# Swaps in a minibinder against UPF0178 protein Sulku_0917

The target is the bacterial UPF0178 protein Sulku_0917.

Target sequence: MKILVDADAFPNALKEILLRAVLKREITTIFIANKRIGIPDAHHVSMEVVAQRPDEADHRIAELCEAGDLVITADIPLADRIVTKGGVGLDPRGTVYDENNIKHLLAMRNLMEELRNNGEITGGPSTIGEKTVRAFADGLNNVLSKRR

Starting binder: SEEERRRLEEVKSRLAEIVEAIENSSDDRAAWDDFIDFLERAAKQATSGDEELREVFREFRRFVERLMRRQ

Backbone model:
Amino acid sequence: MKILVDADAFPNALKEILLRAVLKREITTIFIANKRIGIPDAHHVSMEVVAQRPDEADHRIAELCEAGDLVITADIPLADRIVTKGGVGLDPRGTVYDENNIKHLLAMRNLMEELRNNGEITGGPSTIGEKTVRAFADGLNNVLSKRR
Amino acid sequence: SEEERRRLEEVKSRLAEIVEAIENSSDDRAAWDDFIDFLERAAKQATSGDEELREVFREFRRFVERLMRRQ
């Protein structure tokens, strides 16, 4: 199993949690970004910089993803592609995307977004805070404890 | 209004599709819990003047809770 990170959308507040987990478990982790970002110089952690074009990171992540891999992303269409390939998605807010839940979770989020765009609901997802940080750590640990 | 009623029926249809997706994908209680959480958030975030939409989300929440109790 390797971990692919959609770094352009990955909150800095969660980076320490992810890095601690993957370094401890020696999991190959690749950050995909449209510009270089600060990561530790570690054996199992690397970065790939992609062109600054729409969807280039998504395309590269989908290309690199293999069955059993984990993709960290907030992009629901990407998570759907990952699950279709036998991978698992993890949202920065702690939601794990897999074959059992991706269809209904996508449908729920699409309806919520449509309602928001039509002005029928107000507010949005909360900012990253302590509750979100704990949820992400829990989701990450759940996925990593089941790997082989 | 008639437009508001038609839109409410459209929202109800979308919610029913989500129920069907959960039923077809698994019997996982976690999936139903996700939907309950979604319905609660949607009801809380509904605009102050849209009580009918808010009630639609509450009605679906009660419906899902009854489904879960049959298990």

All structures and changes in binding reported here are predicted, not measured.

## The binder's first two helices

R14Q + A42L + Q45R + T47R receives a predicted verdict of a large loss. In the starting binder, Arg14 forms a salt bridge with target Glu114, Ala42 rests against target Met112, and Gln45 and Thr47 make backbone hydrogen bonds to target Thr122 and Glu120. The mutant cannot be placed reliably, so the cause is unresolved.

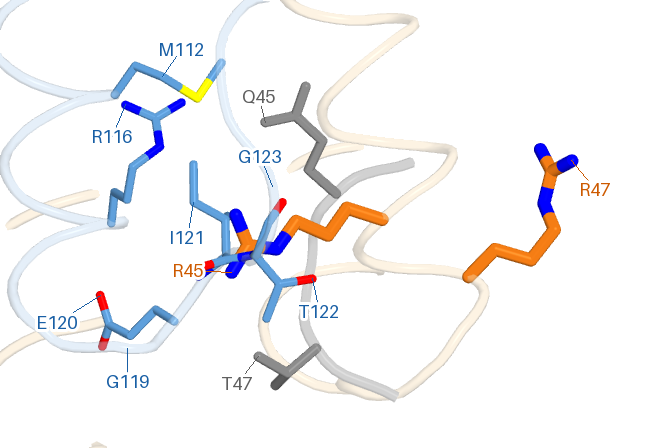
Q45R + T47R overlaid on the earlier pose near target Glu120, Ile121 and Thr122, with old side chains gray, new ones orange and target residues blue. Here and below, any dashes link polar atoms that lie close in one sampled model; the text counts only contacts that most of the models share.

With R7H + R14Q, modelled binding holds steady. The salt bridges from binder positions 7 and 14 to target Glu120 and Glu114 become hydrogen bonds, and Gln14 still lies against target Leu111. Neutral donors apparently suffice, and the starting design remains the current lead.

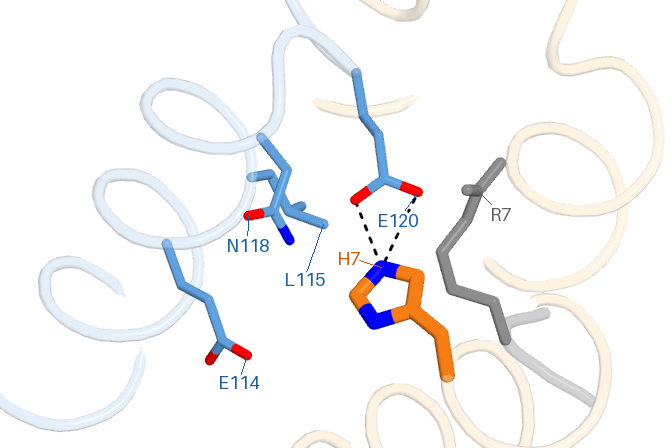
R7H with target Glu114, Leu115, Asn118 and Glu120.

The predicted affinity of R14E + I18T comes out far behind, with no dependable pose. Binder Glu14 would face the like charge of target Glu114, while a small, polar threonine replaces the Ile18 that covers target Ala107 and Met108. Either could be costly.

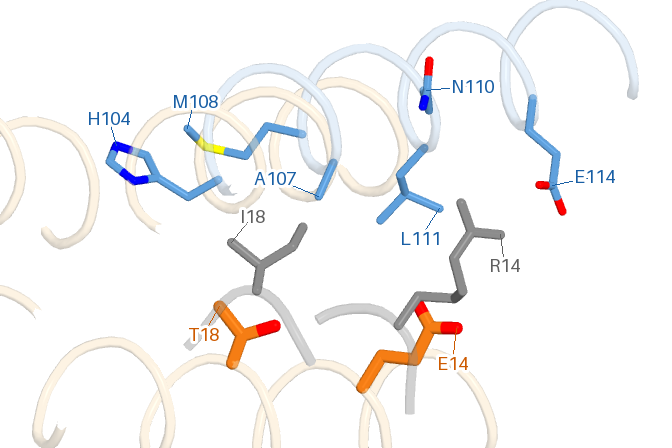
R14E + I18T overlaid on the earlier pose near target Ala107, Met108 and Glu114.

With R7Y + F35M + A42P + Q45L, the binder's hold is expected to loosen sharply. No reliable complex emerges. Binder Arg7's salt bridge is forfeited and Phe35's ring leaves target Met108, while proline at 42 may distort the second helix.

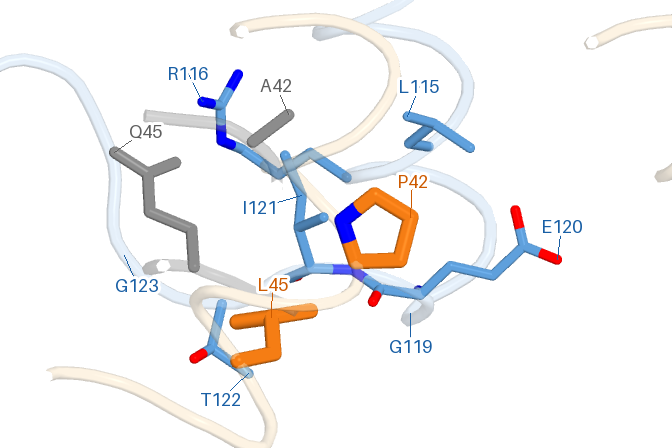
Q45L + A42P overlaid on the earlier pose near target Leu115, Arg116 and Thr122.

For I22V + F35Y + A42I + Q45V, the computed verdict is a large loss, and the placement is uncertain. The swaps shorten the binder side chain against target His104, add a hydroxyl near target Met108, and put β-branched residues, which helices tend to disfavor, at 42 and 45.

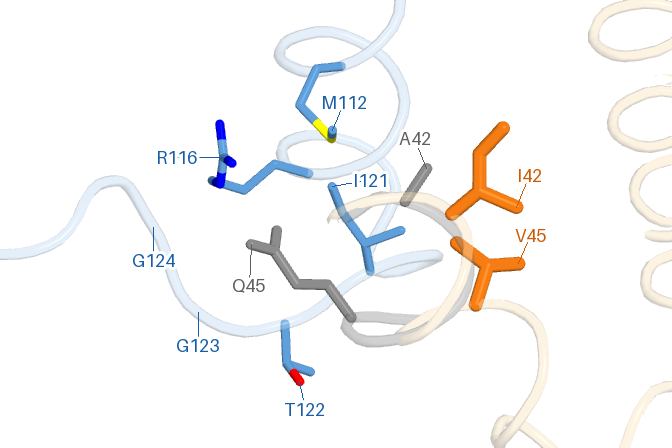
Q45V + A42I overlaid on the earlier pose near target Met112, Ile121 and Thr122.

With R7H + R14E, binding drops steeply in the model, leaving no trustworthy pose. This mutant differs from the tolerated R7H + R14Q only at binder position 14, which singles out the glutamate. Repulsion from target Glu114 is the likely reason.

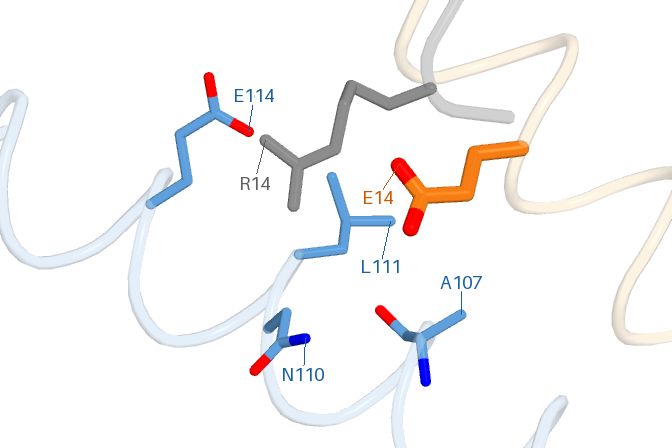
R14E with target Ala107, Asn110, Leu111 and Glu114.

## The binder's loops and neighboring helices

The predicted affinity of A21L + T47R comes out ahead. Binder Ala21 only grazes target His104, whereas leucine also reaches lightly toward Lys103 and Ala107. Binder Arg47 keeps the backbone bond to target Glu120 but gives up contact with Ile121, and binder Ser26 gains a hydrogen bond to the backbone of target Asn100. Neither swap can be credited alone, and both are carried forward in the current lead.

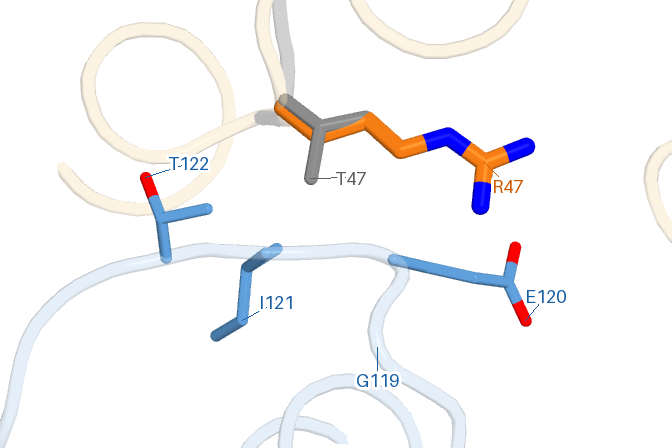
T47R with target Gly119, Glu120, Ile121 and Thr122.

With I18W + S26Y + A31T + A46V, the modelled hold loosens greatly and no pose is convincing. Every swap adds bulk. Tryptophan may not fit where binder Ile18 meets target Ala107 and Met108, and tyrosine removes the serine that bonds to target Asn100.

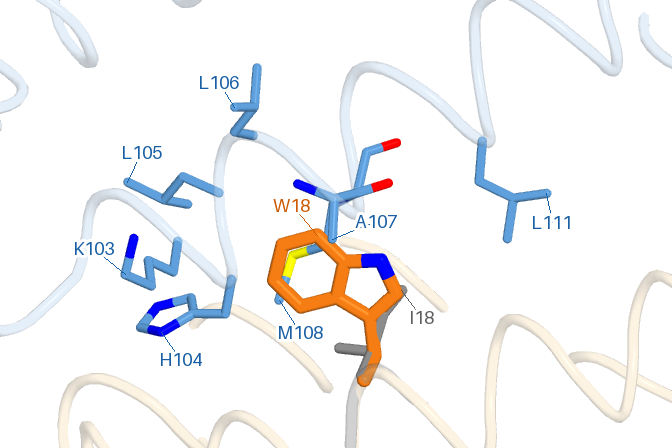
I18W overlaid on the earlier pose near target Ala107, Met108 and Leu111.

R7A + A42F is a large predicted loss, without a secure placement. Binder Arg7, now bridging target Glu114 and Glu120, loses its charge, and a ring replaces Ala42 near target Met112 and Ile121. Every replacement of Ala42 so far accompanies a steep decline, suggesting limited room, though none is tested alone.

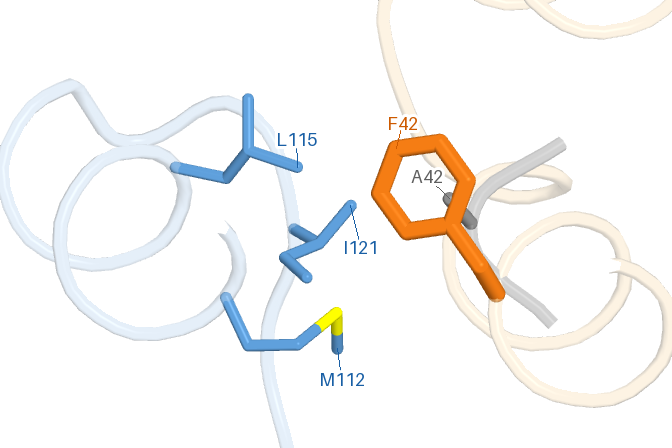
A42F with target Met112, Leu115 and Ile121.

With R14H + F35Y + F38Y + L53R, computed binding falls steeply and the pose is indeterminate. Binder Phe35 and Phe38 together cover target Met108, Leu111 and Met112, a nonpolar patch where hydroxyls may be unwelcome. Losing the Arg14 salt bridge and adding charge at binder position 53 could also contribute.

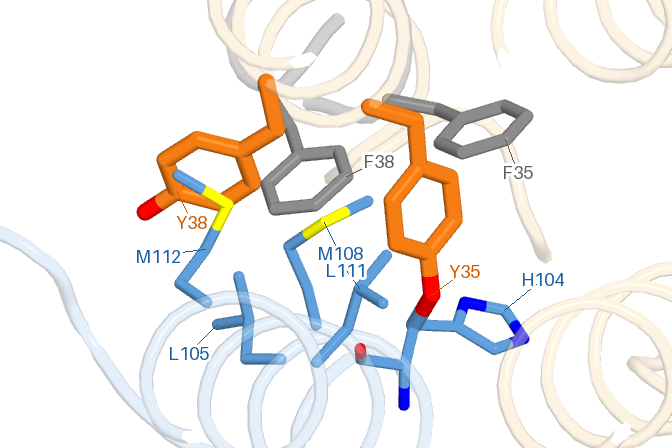
F38Y + F35Y with target Met108, Leu111 and Met112.

## Around target Glu114 and Glu120

The expected affinity of R7E + L53F falls far behind the current lead, with no reliable pose. Glutamate at binder position 7 would turn salt bridges with target Glu114 and Glu120 into repulsion. The other swap enlarges a third-helix side chain lying against target Glu120.

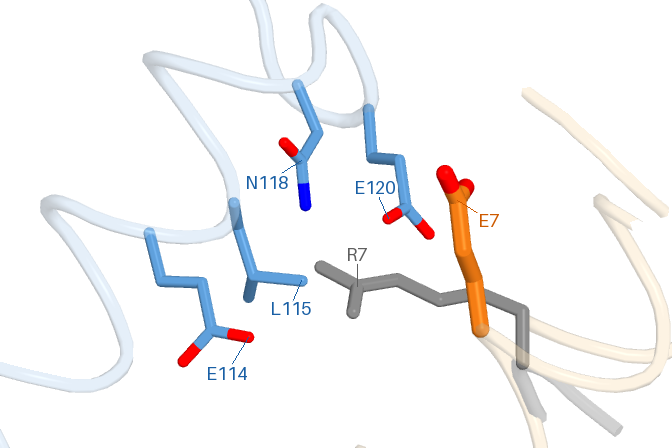
R7E overlaid on the earlier pose near target Glu114, Asn118 and Glu120.

With L53F + F57W, the predicted hold is about unchanged. The larger binder side chains keep the same partners, target Glu120 and Leu115 respectively, so the swaps are not retained. Tolerance of Phe53 here points toward R7E as the main liability in the preceding mutant.

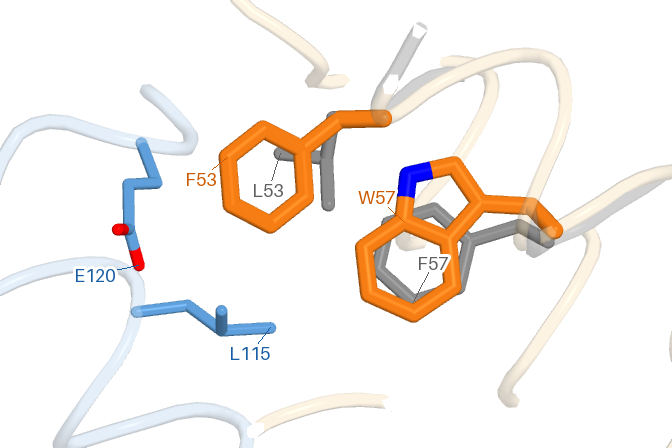
L53F + F57W with target Leu115 and Glu120.

For E10R + S26G, the modelled verdict is neutral. Binder Arg10 replaces a like-charge encounter with target Glu114 by salt bridges to Glu114 and Glu120, while binder Gly26 loses the bond to target Asn100. The effects may cancel, or both may be minor.

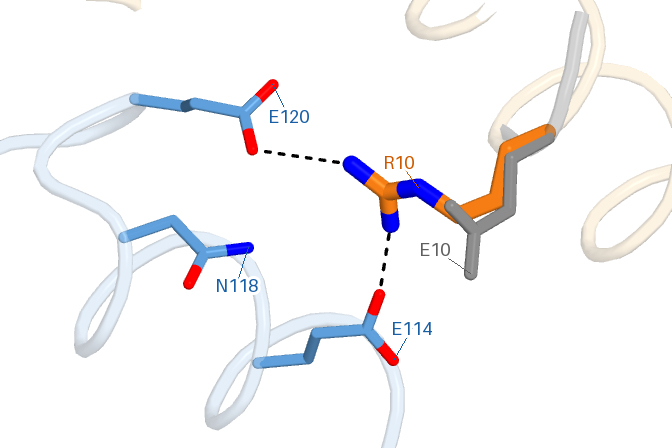
E10R with target Glu114, Asn118 and Glu120.

## The two ends of the binder's second helix

With S25Y + A31V, predicted binding drops sharply. Both positions previously only brush the target; now binder Tyr25 lies against target Lys103 and Val31 against His104. However, binder Asp34 loses its hydrogen bond to target His104 and its contact with Leu105. The added bulk may displace more useful interactions.

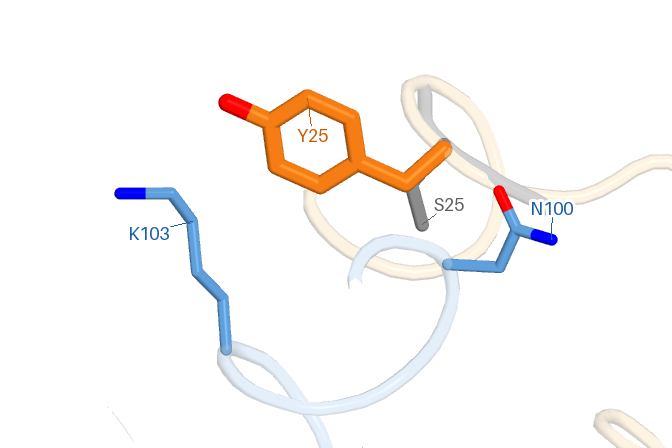
S25Y with target Asn100 and Lys103.

The computed affinity of R7K + F35I + Q45N + L53R comes out behind. Binder Lys7 makes neither of arginine's salt bridges, although Arg53 gains one with target Glu120. Binder Ile35 still meets target Met108 and Asn45 keeps the backbone bond to Thr122, but Ser26 loses its bond to Asn100. The lost polar contacts may outweigh the new one.

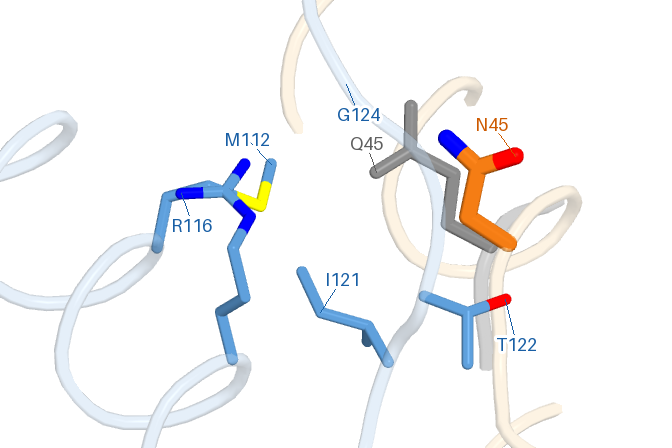
Q45N with target Arg116, Ile121 and Thr122.

With A31G + F35L + Q45E + A46T, the hold is predicted to tighten. Binder Glu45 keeps the backbone pairing with target Thr122, adds further hydrogen bonding there, meets Ile121 and forms a salt bridge with Arg116. Binder Leu35 still covers target Met108, while Gly31 and Thr46 remain marginal contacts. Nearby, binder Arg47 now touches target Thr122. Glu45 is a plausible contributor but is not isolated, and all four swaps enter the current lead.

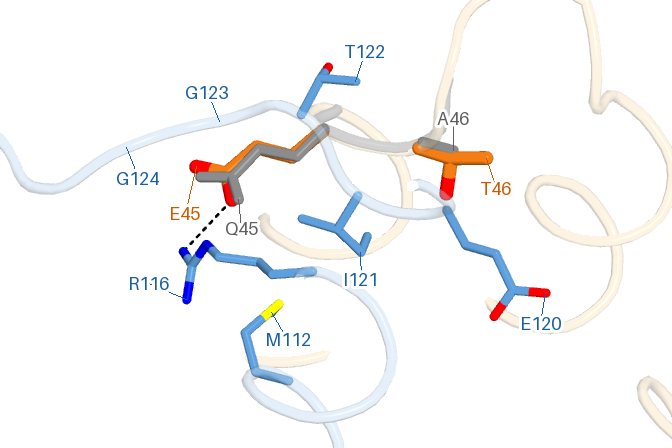
Q45E + A46T with target Arg116, Glu120, Ile121 and Thr122.

L21V + L35A + F38V + E45Q gives a large computed loss. The shortened binder side chains withdraw from the target: Val21 from Lys103, Ala35 almost entirely from Met108, and Val38 from Leu111. Binder Gln45 gains a bond to the backbone of target Gly124 but loses the Arg116 salt bridge, and Asp34 releases target His104. Thinner nonpolar packing probably matters.

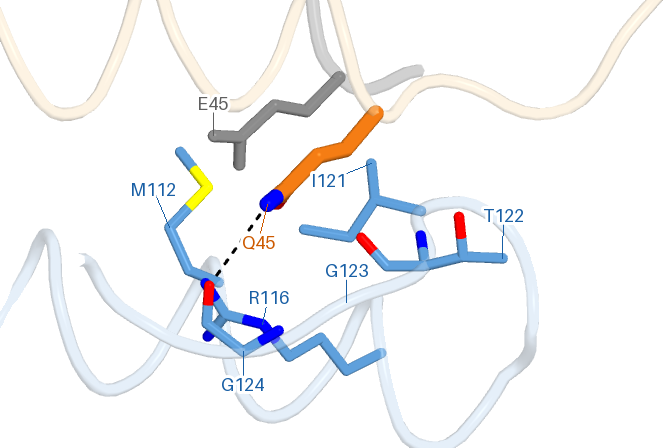
E45Q with target Arg116, Thr122, Gly123 and Gly124.

With R7H + S26G + R41M + E45R, modelled binding stays about level. Binder His7 trades its predecessor's salt bridges for a hydrogen bond to target Glu120, and Gly26 loses the bond to Asn100. Binder Met41 removes a like charge near target Arg116, while Arg45 introduces one but keeps the Thr122 bonds and reaches the Gly124 backbone. These effects may offset one another, and the salt bridge at position 45 appears dispensable in this combination.

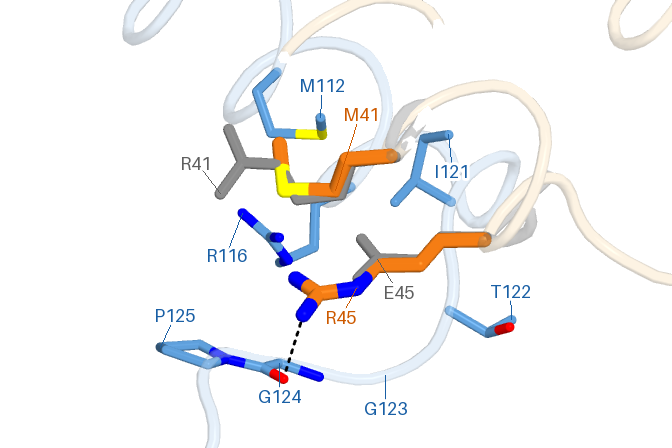
E45R + R41M with target Met112, Arg116, Thr122 and Gly124.

## The whole interface

The best design carries A21L + A31G + F35L + Q45E + A46T + T47R. It is predicted to bind far better than the starting binder, with a confidently modelled interface.

Final binder: SEEERRRLEEVKSRLAEIVELIENSSDDRAGWDDLIDFLERAAKETRSGDEELREVFREFRRFVERLMRRQ

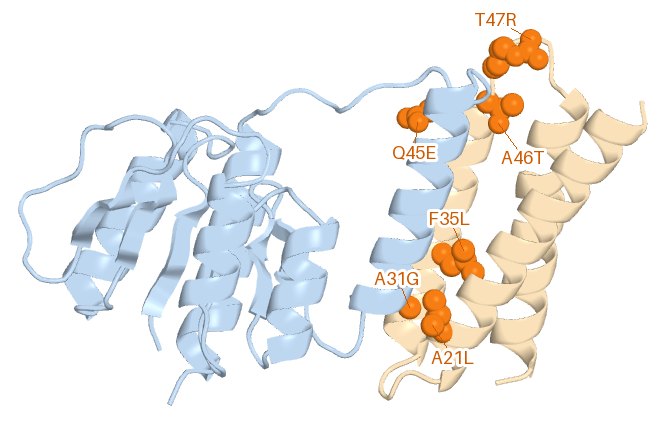
The final complex, with the target pale blue, the binder pale orange and side chains that differ from the start as orange spheres.

The predictions favor substantial nonpolar side chains along the target helix from His104 to Met112. The binder supplies Leu15, Ile18, Leu21, Ile22, Leu35 and Phe38, with Asp34 hydrogen bonding to target His104. Mutants that shrink several of these nonpolar residues together, or add hydroxyls at 35 and 38, fare poorly.

Facing target Glu114 and Glu120, binder positions 7 and 14 suit arginine, with histidine and glutamine, respectively, tolerated. Acidic residues are disfavored there, most clearly at 14.

The target loop from Glu120 to Thr122 is held by backbone hydrogen bonds from binder positions 45 and 47. Glutamate at 45 adds a salt bridge to target Arg116, although arginine is tolerated alongside other swaps. Finally, the predictions favor keeping binder positions 31 and 42 small and avoiding bulk at 25 and 26, with the caveat that these preferences rest on combined swaps.